# Side-chain changes in a minibinder for a bacterial TIR domain

The target is the bacterial CD-NTase-associated protein 12/Pycsar effector protein TIR domain-containing protein, possibly just one domain of it.

Target sequence: MNEKVFIVHGQDEAAKLAVARFVDKVGPNLEPVVLDEQPSEGRTIIHKFKEHAAEACFAVVLLTPDDVGGPKDKPDERNLRARQNVVLELGYFLSELEPERVCVLYKEGVELPSDIYGLVYVPMDRFDGWQLKLAREMKAAGLSIDLNRLF

Starting binder sequence: SSRKEFSDLIAELMENRKFDDSGTLKKLLSLLVKAKKKSSSSSVKVFKAIAVILRFFFGMDLSFIDSLAS

Predicted starting complex, target first:
Amino acid sequence: MNEKVFIVHGQDEAAKLAVARFVDKVGPNLEPVVLDEQPSEGRTIIHKFKEHAAEACFAVVLLTPDDVGGPKDKPDERNLRARQNVVLELGYFLSELEPERVCVLYKEGVELPSDIYGLVYVPMDRFDGWQLKLAREMKAAGLSIDLNRLF
Amino acid sequence: SSRKEFSDLIAELMENRKFDDSGTLKKLLSLLVKAKKKSSSSSVKVFKAIAVILRFFFGMDLSFIDSLAS
Repeated sequence: MNEKVFIVHGQDEAAKLAVARFVDKVGPNLEPVVLDEQPSEGRTIIHKFKEHAAEACFAVVLLTPDDVGGPKDKPDERNLRARQNVVLELGYFLSELEPERVCVLYKEGVELPSDIYGLVYVPMDRFDGWQLKLAREMKAAGLSIDLNRLF
Repeated sequence: SSRKEFSDLIAELMENRKFDDSGTLKKLLSLLVKAKKKSSSSSVKVFKAIAVILRFFFGMDLSFIDSLAS
């Protein structure tokens, strides 16, 4: 039976895919869950979120500076939506999961709150150090992690 | 329960998209105070969740948040 790892993300598709691939690689009994952002209806997104989030035993939350380098004549929806929904989904998981089952990955340029309430903040830089740190957090939370799969 | 009220508020905020208005702040602060008054494990998690949201979206200081719930 697969344990579900919910990946909360904004508009950084490369970061989303990197995390999903990593979880799949190191956790043969883990299922990375990524919501489809194609629906235009907020209610559809919320229904999908609640359905999948309720089954998740661990949450990886990606904080990315989505307002950086966006198209020039952009509606502000792109910046506010990704950042707002990411933080709202983080709040949901903090209310449902123990702090040890929530890991925040962040990219350069994102303003972070202080380390509060036992949250783990892991920088997602160019050196992939986040991979070992995330694997350590998932293993400490009791997830089935095979570190030999990193090699 | 405060967990259900919080979950409903999260759903409302995800649908509304205009979540940084004074009405939203009022709802969050009301739930924060309710969650603090109860000492259950669930209420503690709800308090922490609200505090993160207040800090991210409204820039509130942790010491100010703690003083509201005392």

Every structure here is predicted, and every change in binding is a computer model's judgement of those structures, not a measurement.

## Around target Ser95

Round 1. Binder Val46, in helix 3, only grazes target Ser95. What does p.Val46Ile do?

Result: The variant is expected to be a weaker binder, so the starting design remains the parent sequence. Ile46 still only grazes Ser95, while binder Arg3 packs against target Glu96. Binder Ile10 and Phe56 lose their contacts with target Leu88 and Pro113, suggesting that the extra bulk disturbs packing elsewhere.

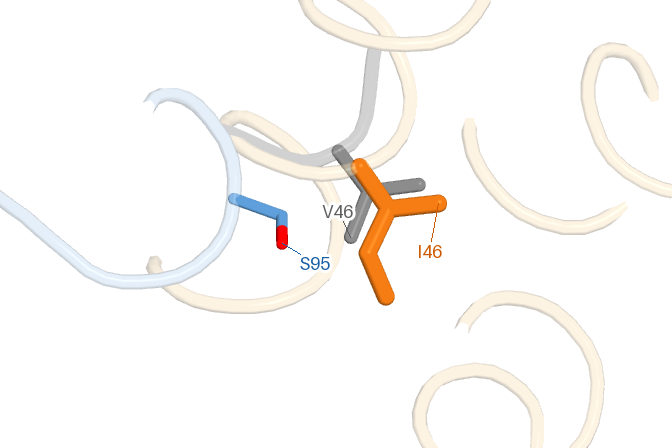
Close-up of p.Val46Ile beside target Ser95, with the old side chain gray, the new one orange and target residues blue. Each close-up shows one of several predicted models, with close polar atoms joined by dashes; some don't hold up in repeat predictions, and the text doesn't count them.

Round 2. Binder Lys45, in helix 3, rests on target Ser95, hydrogen-bonds to the Glu96 backbone and forms a salt bridge with Glu98. How does p.Lys45Asn compare?

Result: It ranks about level with the parent sequence, which stays. The shorter, neutral Asn45 keeps only the Ser95 contact. The lost polar links may be worth little, or new packing by binder Ile53 on target Val87 and Leu88 may offset them.

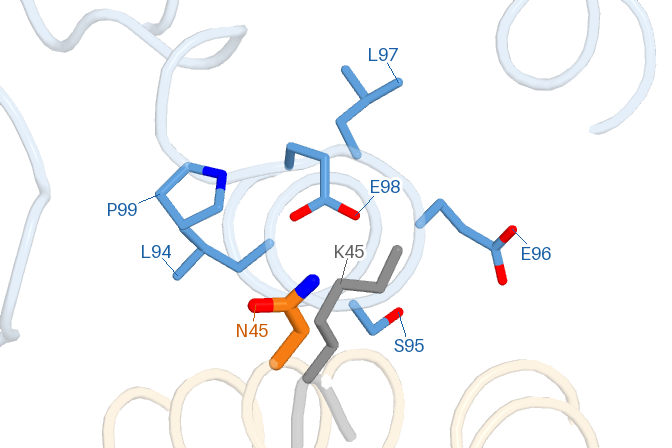
Close-up of p.Lys45Asn with target Ser95, Glu96 and Glu98.

Round 3. In binder helix 1, Phe6 lies against target Gly91 and Ser95. What follows when p.Phe6Tyr adds a hydroxyl to the ring?

Result: The design ranks far lower and is set aside. The model finds no convincing bound arrangement, so there are no new contacts to read. The ring probably sits too close to the target helix to admit a hydroxyl, which needs both space and a hydrogen-bond partner.

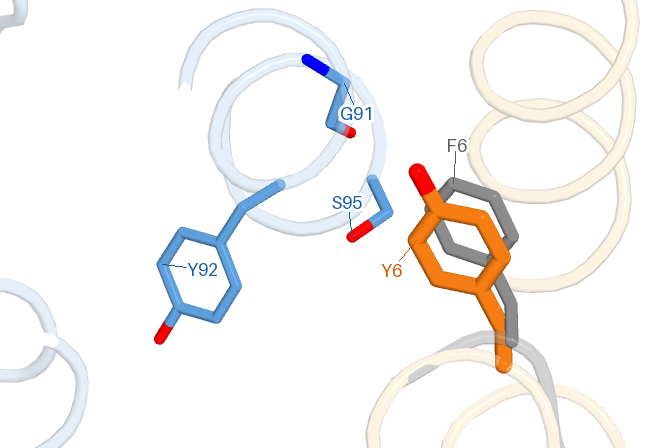
Close-up of p.Phe6Tyr with target Gly91, Tyr92 and Ser95.

## The target's nonpolar face and its borders

Round 4. Binder Phe57, in helix 3, packs against target Gln84 and Val87. What is the effect of p.Phe57Leu?

Result: This variant is expected to be a much stronger binder and becomes the parent sequence. Leu57 keeps both partners and adds target Arg83, while binder Ile53 settles onto target Val87 and Gly91. A smaller, branched side chain likely fits here better than a rigid ring, letting helix 3 sit more snugly.

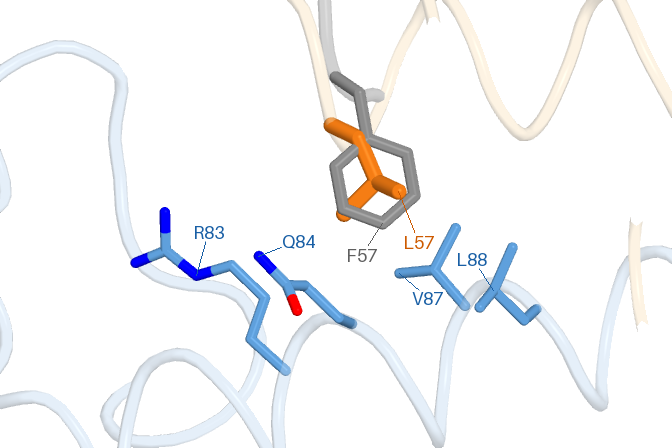
Close-up of p.Phe57Leu with target Arg83, Gln84, Val87 and Leu88.

Round 5. Binder Lys48, in helix 3, makes only glancing contact with target Tyr117. Does p.Lys48Arg alter the prediction?

Result: The rank hardly moves, and Lys48 is retained. Arg48 packs against target Pro99 and Tyr117 and hydrogen-bonds to the Tyr117 backbone. These loop contacts may be exposed enough that water serves the side chain equally well.

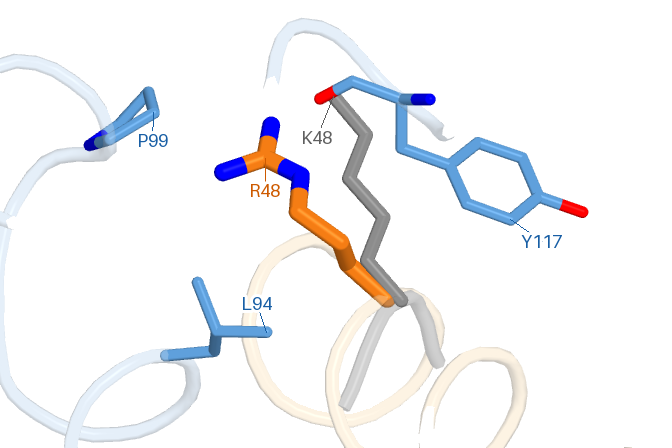
Close-up of p.Lys48Arg with target Leu94, Pro99 and Tyr117.

Round 6. Binder Ile10, in helix 1, sits on target Leu88. How does the design fare with p.Ile10Phe?

Result: It is expected to bind about as well as the parent sequence and is not adopted. Phe10 reaches target Phe49 and Tyr92 as well as Leu88. However, binder Met14 loses target Phe49 and binder Ile53 loses target Val87, so the ring seems to trade one set of contacts for another.

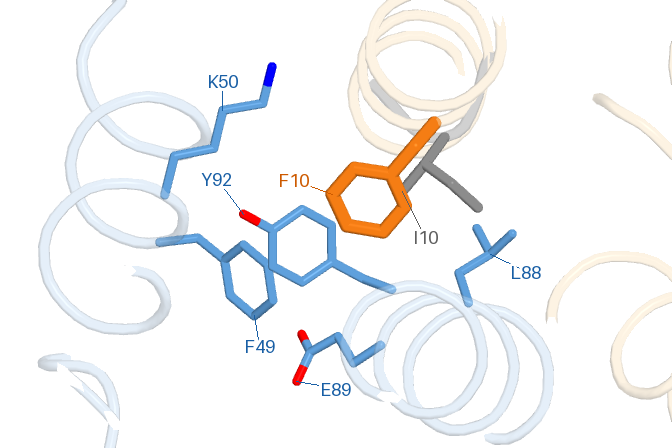
Close-up of p.Ile10Phe with target Phe49, Leu88 and Tyr92.

Round 7. In binder helix 4, Leu62 touches target Ile116. What comes of moving the side chain's branch point with p.Leu62Ile?

Result: The two designs rank alike, so Leu62 stays. Ile62 touches target Ile116 and Tyr117, and binder Arg55 also meets Ile116. This target loop apparently accepts either shape without rewarding the added contact.

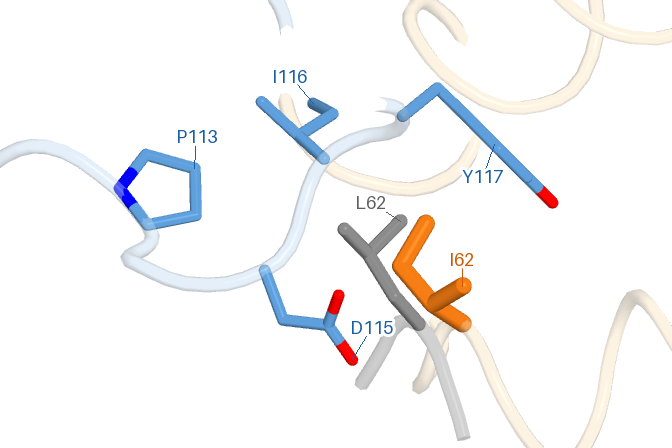
Close-up of p.Leu62Ile with target Pro113, Asp115, Ile116 and Tyr117.

## Along binder helix 3

Round 8. Binder Ala49 nestles against target Gly91, Leu94 and Ser95. What happens with p.Ala49Leu?

Result: A much weaker binder is expected, and the change is dropped. No reliable complex is predicted. Because glycine has no side chain, the helices can approach closely at target Gly91, and leucine probably wedges them apart where alanine's methyl group fits.

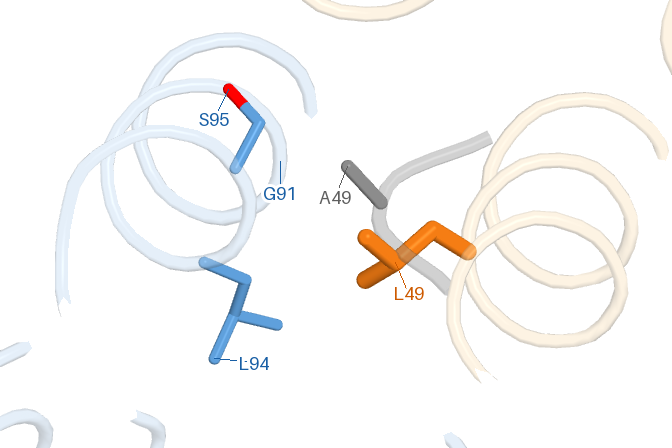
Close-up of p.Ala49Leu with target Gly91, Leu94 and Ser95.

Round 9. Binder Arg55 forms a salt bridge with target Glu111 and lies against Pro113. Where does the uncharged p.Arg55Gln rank?

Result: It ranks much the same, leaving the parent sequence in place. Gln55 keeps Pro113 but loses the salt bridge, and a backbone hydrogen bond appears between binder Phe56 and target Arg83. The charge pair seems dispensable, though the new bond could be compensating.

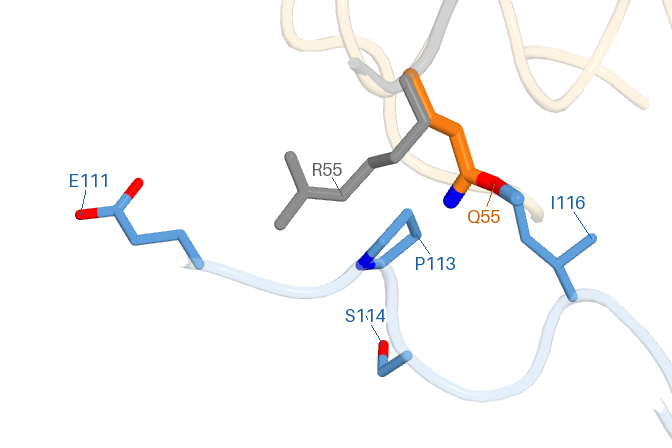
Close-up of p.Arg55Gln with target Glu111, Pro113 and Ile116.

Round 10. Binder Val52 packs among target Leu90, Leu94 and Ile116. What does one more carbon, from p.Val52Ile, do here?

Result: The variant ranks lower, and Val52 is kept. Ile52 holds the same partners and adds target Pro113, while binder Ile53 gains target Leu88. The contacts do not explain the decline, although valine may already fill the available space.

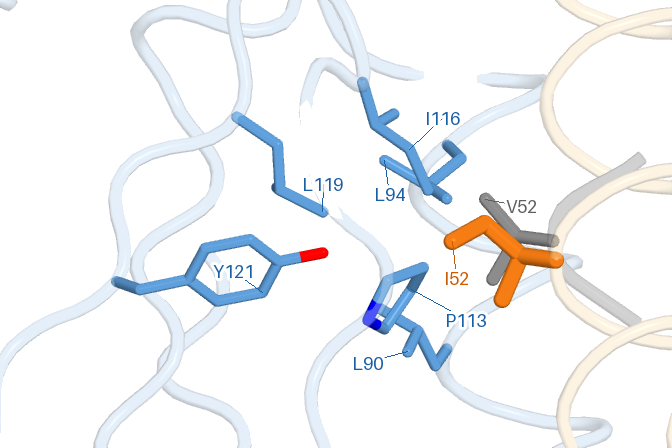
Close-up of p.Val52Ile with target Leu90, Leu94, Pro113 and Ile116.

## Binder helices 1 and 3

Round 11. Binder Ala11, in helix 1, touches only target Ile46. How does p.Ala11Phe affect the design?

Result: The design is expected to be a stronger binder and takes over as the parent sequence, carrying both Leu57 and Phe11. The ring packs against target Ile46, Phe49, Lys50 and Tyr92, and binder Arg3 packs against target Glu96. Phe11 likely covers nonpolar surface that alanine leaves open. Unlike the ring in round 6, it lets binder Met14 keep its contact with target Phe49.

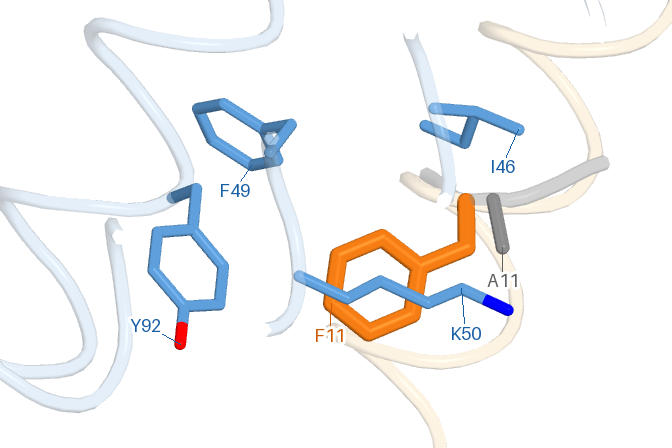
Close-up of p.Ala11Phe with target Ile46, Phe49, Lys50 and Tyr92.

Round 12. In this parent sequence, binder Arg55 in helix 3 rests on target Pro113 without the Glu111 salt bridge. What does p.Arg55Gln do in this setting?

Result: Again the rank is essentially unchanged, and Arg55 remains. Gln55 keeps the Pro113 contact, and binder Phe47 meets target Tyr117. Together with round 9, this suggests that the position needs no positive charge.

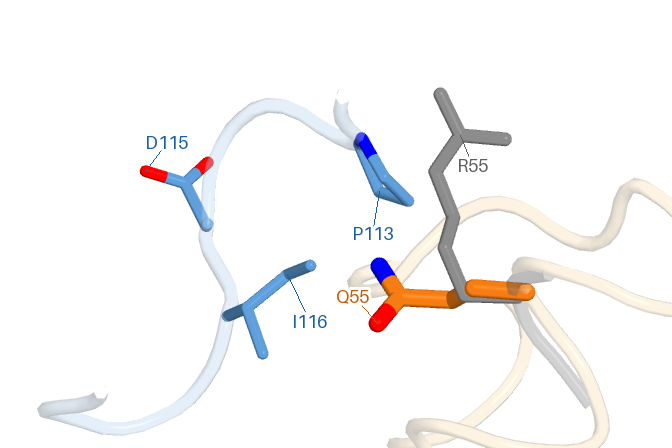
Close-up of p.Arg55Gln with target Pro113, Asp115 and Ile116.

Round 13. Binder Ser7, in helix 1, lies against target Tyr92. Does removing its hydroxyl with p.Ser7Ala matter?

Result: Predicted binding is about the same, so the change is not carried forward. Ala7 touches Tyr92 just as serine does, which implies that the hydroxyl adds little.

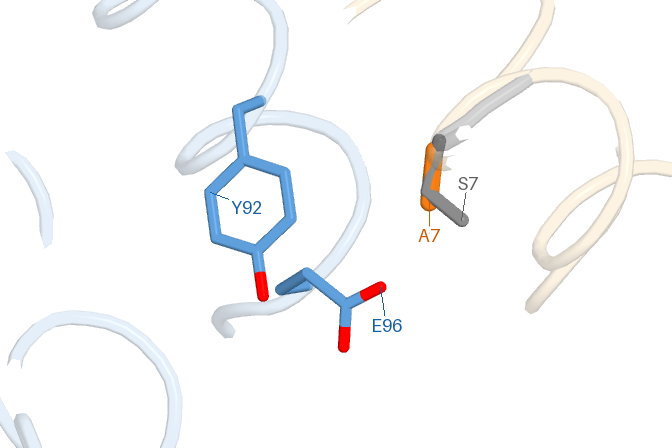
Close-up of p.Ser7Ala with target Tyr92 and Glu96.

Round 14. Binder Phe56, in helix 3, contacts target Leu63, Val87, Leu112 and Pro113. How does p.Phe56Met compare?

Result: It ranks alongside the parent sequence, which keeps Phe56. Met56 loses Leu112 but retains the other partners. A flexible nonpolar chain can apparently stand in for the ring in this hydrophobic patch.

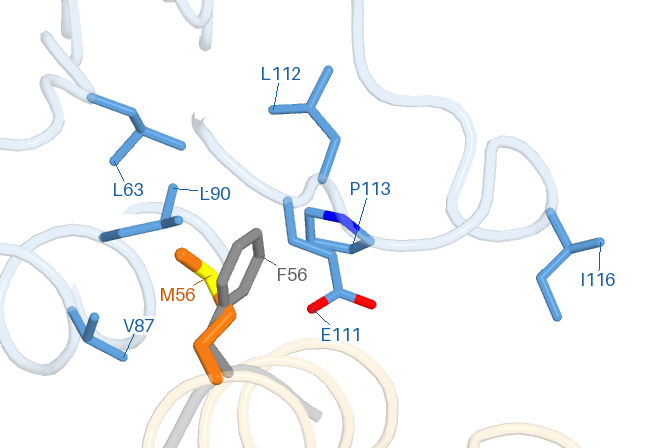
Close-up of p.Phe56Met with target Leu63, Val87, Leu112 and Pro113.

## The binder's loop and helix 4

Round 15. Binder Arg17, in the loop after helix 1, brushes target Glu77 and Arg81. What is the outcome of p.Arg17Gln?

Result: The variant is expected to be neither a stronger nor a weaker binder, and Arg17 stays. Gln17 makes a backbone hydrogen bond with target Arg81, and binder Arg55 gains target Ile116. With both an acidic and a basic target residue nearby, removing the charge may have little net effect.

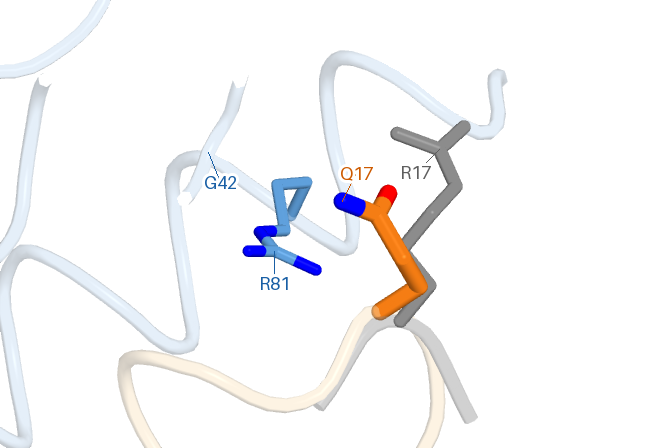
Close-up of p.Arg17Gln with target Gly42 and Arg81.

Round 16. Binder Asp66, in helix 4, hydrogen-bonds to target Tyr117. What happens when p.Asp66Val makes it nonpolar?

Result: The rank holds roughly steady, and the parent sequence is retained. Val66 has no lasting contact with the target, so the hydrogen bond probably contributes little, as is common for bonds that compete with water.

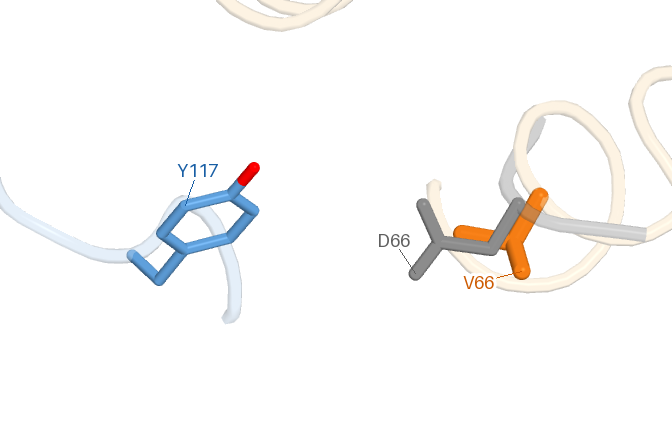
Close-up of p.Asp66Val with target Tyr117.

Round 17. Binder Leu62, in helix 4, now only skims target Asp115 and Ile116. How does the smaller, more polar p.Leu62Thr fare?

Result: It ranks about equal and is not taken up. Thr62 packs against target Tyr117, while binder Phe47 and Arg55 pick up target Tyr117 and Ile116, respectively. Since leucine, isoleucine and threonine all serve similarly, this position looks permissive.

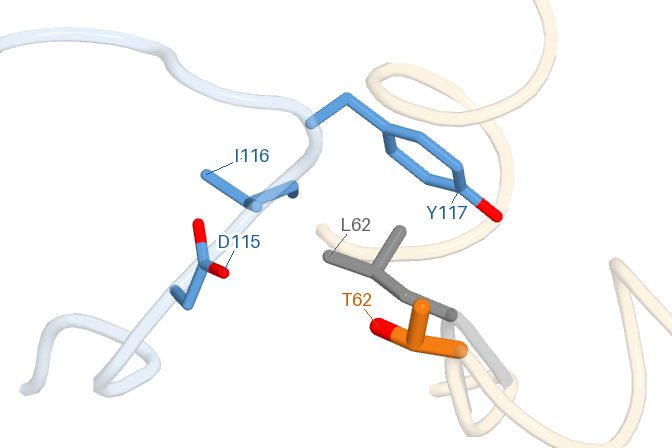
Close-up of p.Leu62Thr with target Asp115, Ile116 and Tyr117.

## What this target wants from a binder

The best design carries p.Phe57Leu and p.Ala11Phe. It ranks far higher than the starting design, and its interface is predicted with confidence.

Final binder sequence: SSRKEFSDLIFELMENRKFDDSGTLKKLLSLLVKAKKKSSSSSVKVFKAIAVILRFLFGMDLSFIDSLAS

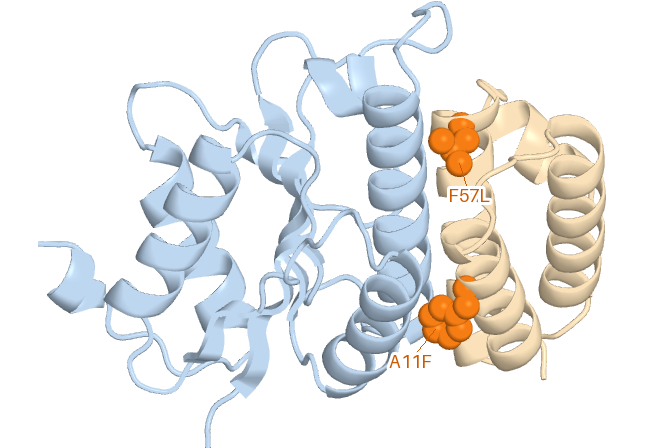
The whole final complex, with the target pale blue, the binder pale orange and the side chains that differ from the start shown as orange spheres.

The predictions favor a largely nonpolar interface in which binder helices 1 and 3 lie against the target helix that includes Gln84 through Ser95. They prefer leucine to phenylalanine at binder position 57, beside target Arg83, Gln84 and Val87. At binder position 11 they prefer phenylalanine to alanine, covering target Ile46, Phe49, Lys50 and Tyr92. Binder Met14 and Ile53 also contribute packing, although no round changes them.

Where the fit appears tight, the predictions favor keeping binder Phe6 and Ala49 against target Gly91 and Ser95, and binder Val52 against target Leu90, Leu94 and Ile116. Binder position 56 accepts phenylalanine or methionine, position 10 isoleucine or phenylalanine, and position 7 serine or alanine. The changes tried at binder positions 17, 45, 48, 55, 62 and 66 make little difference, even when they add or remove a polar bond.

The changes to avoid, by these predictions, are tyrosine at binder position 6 and leucine at 49 above all, followed by isoleucine at 46 or 52. Added bulk is favored only where the target seems to offer uncovered nonpolar surface and room to reach it.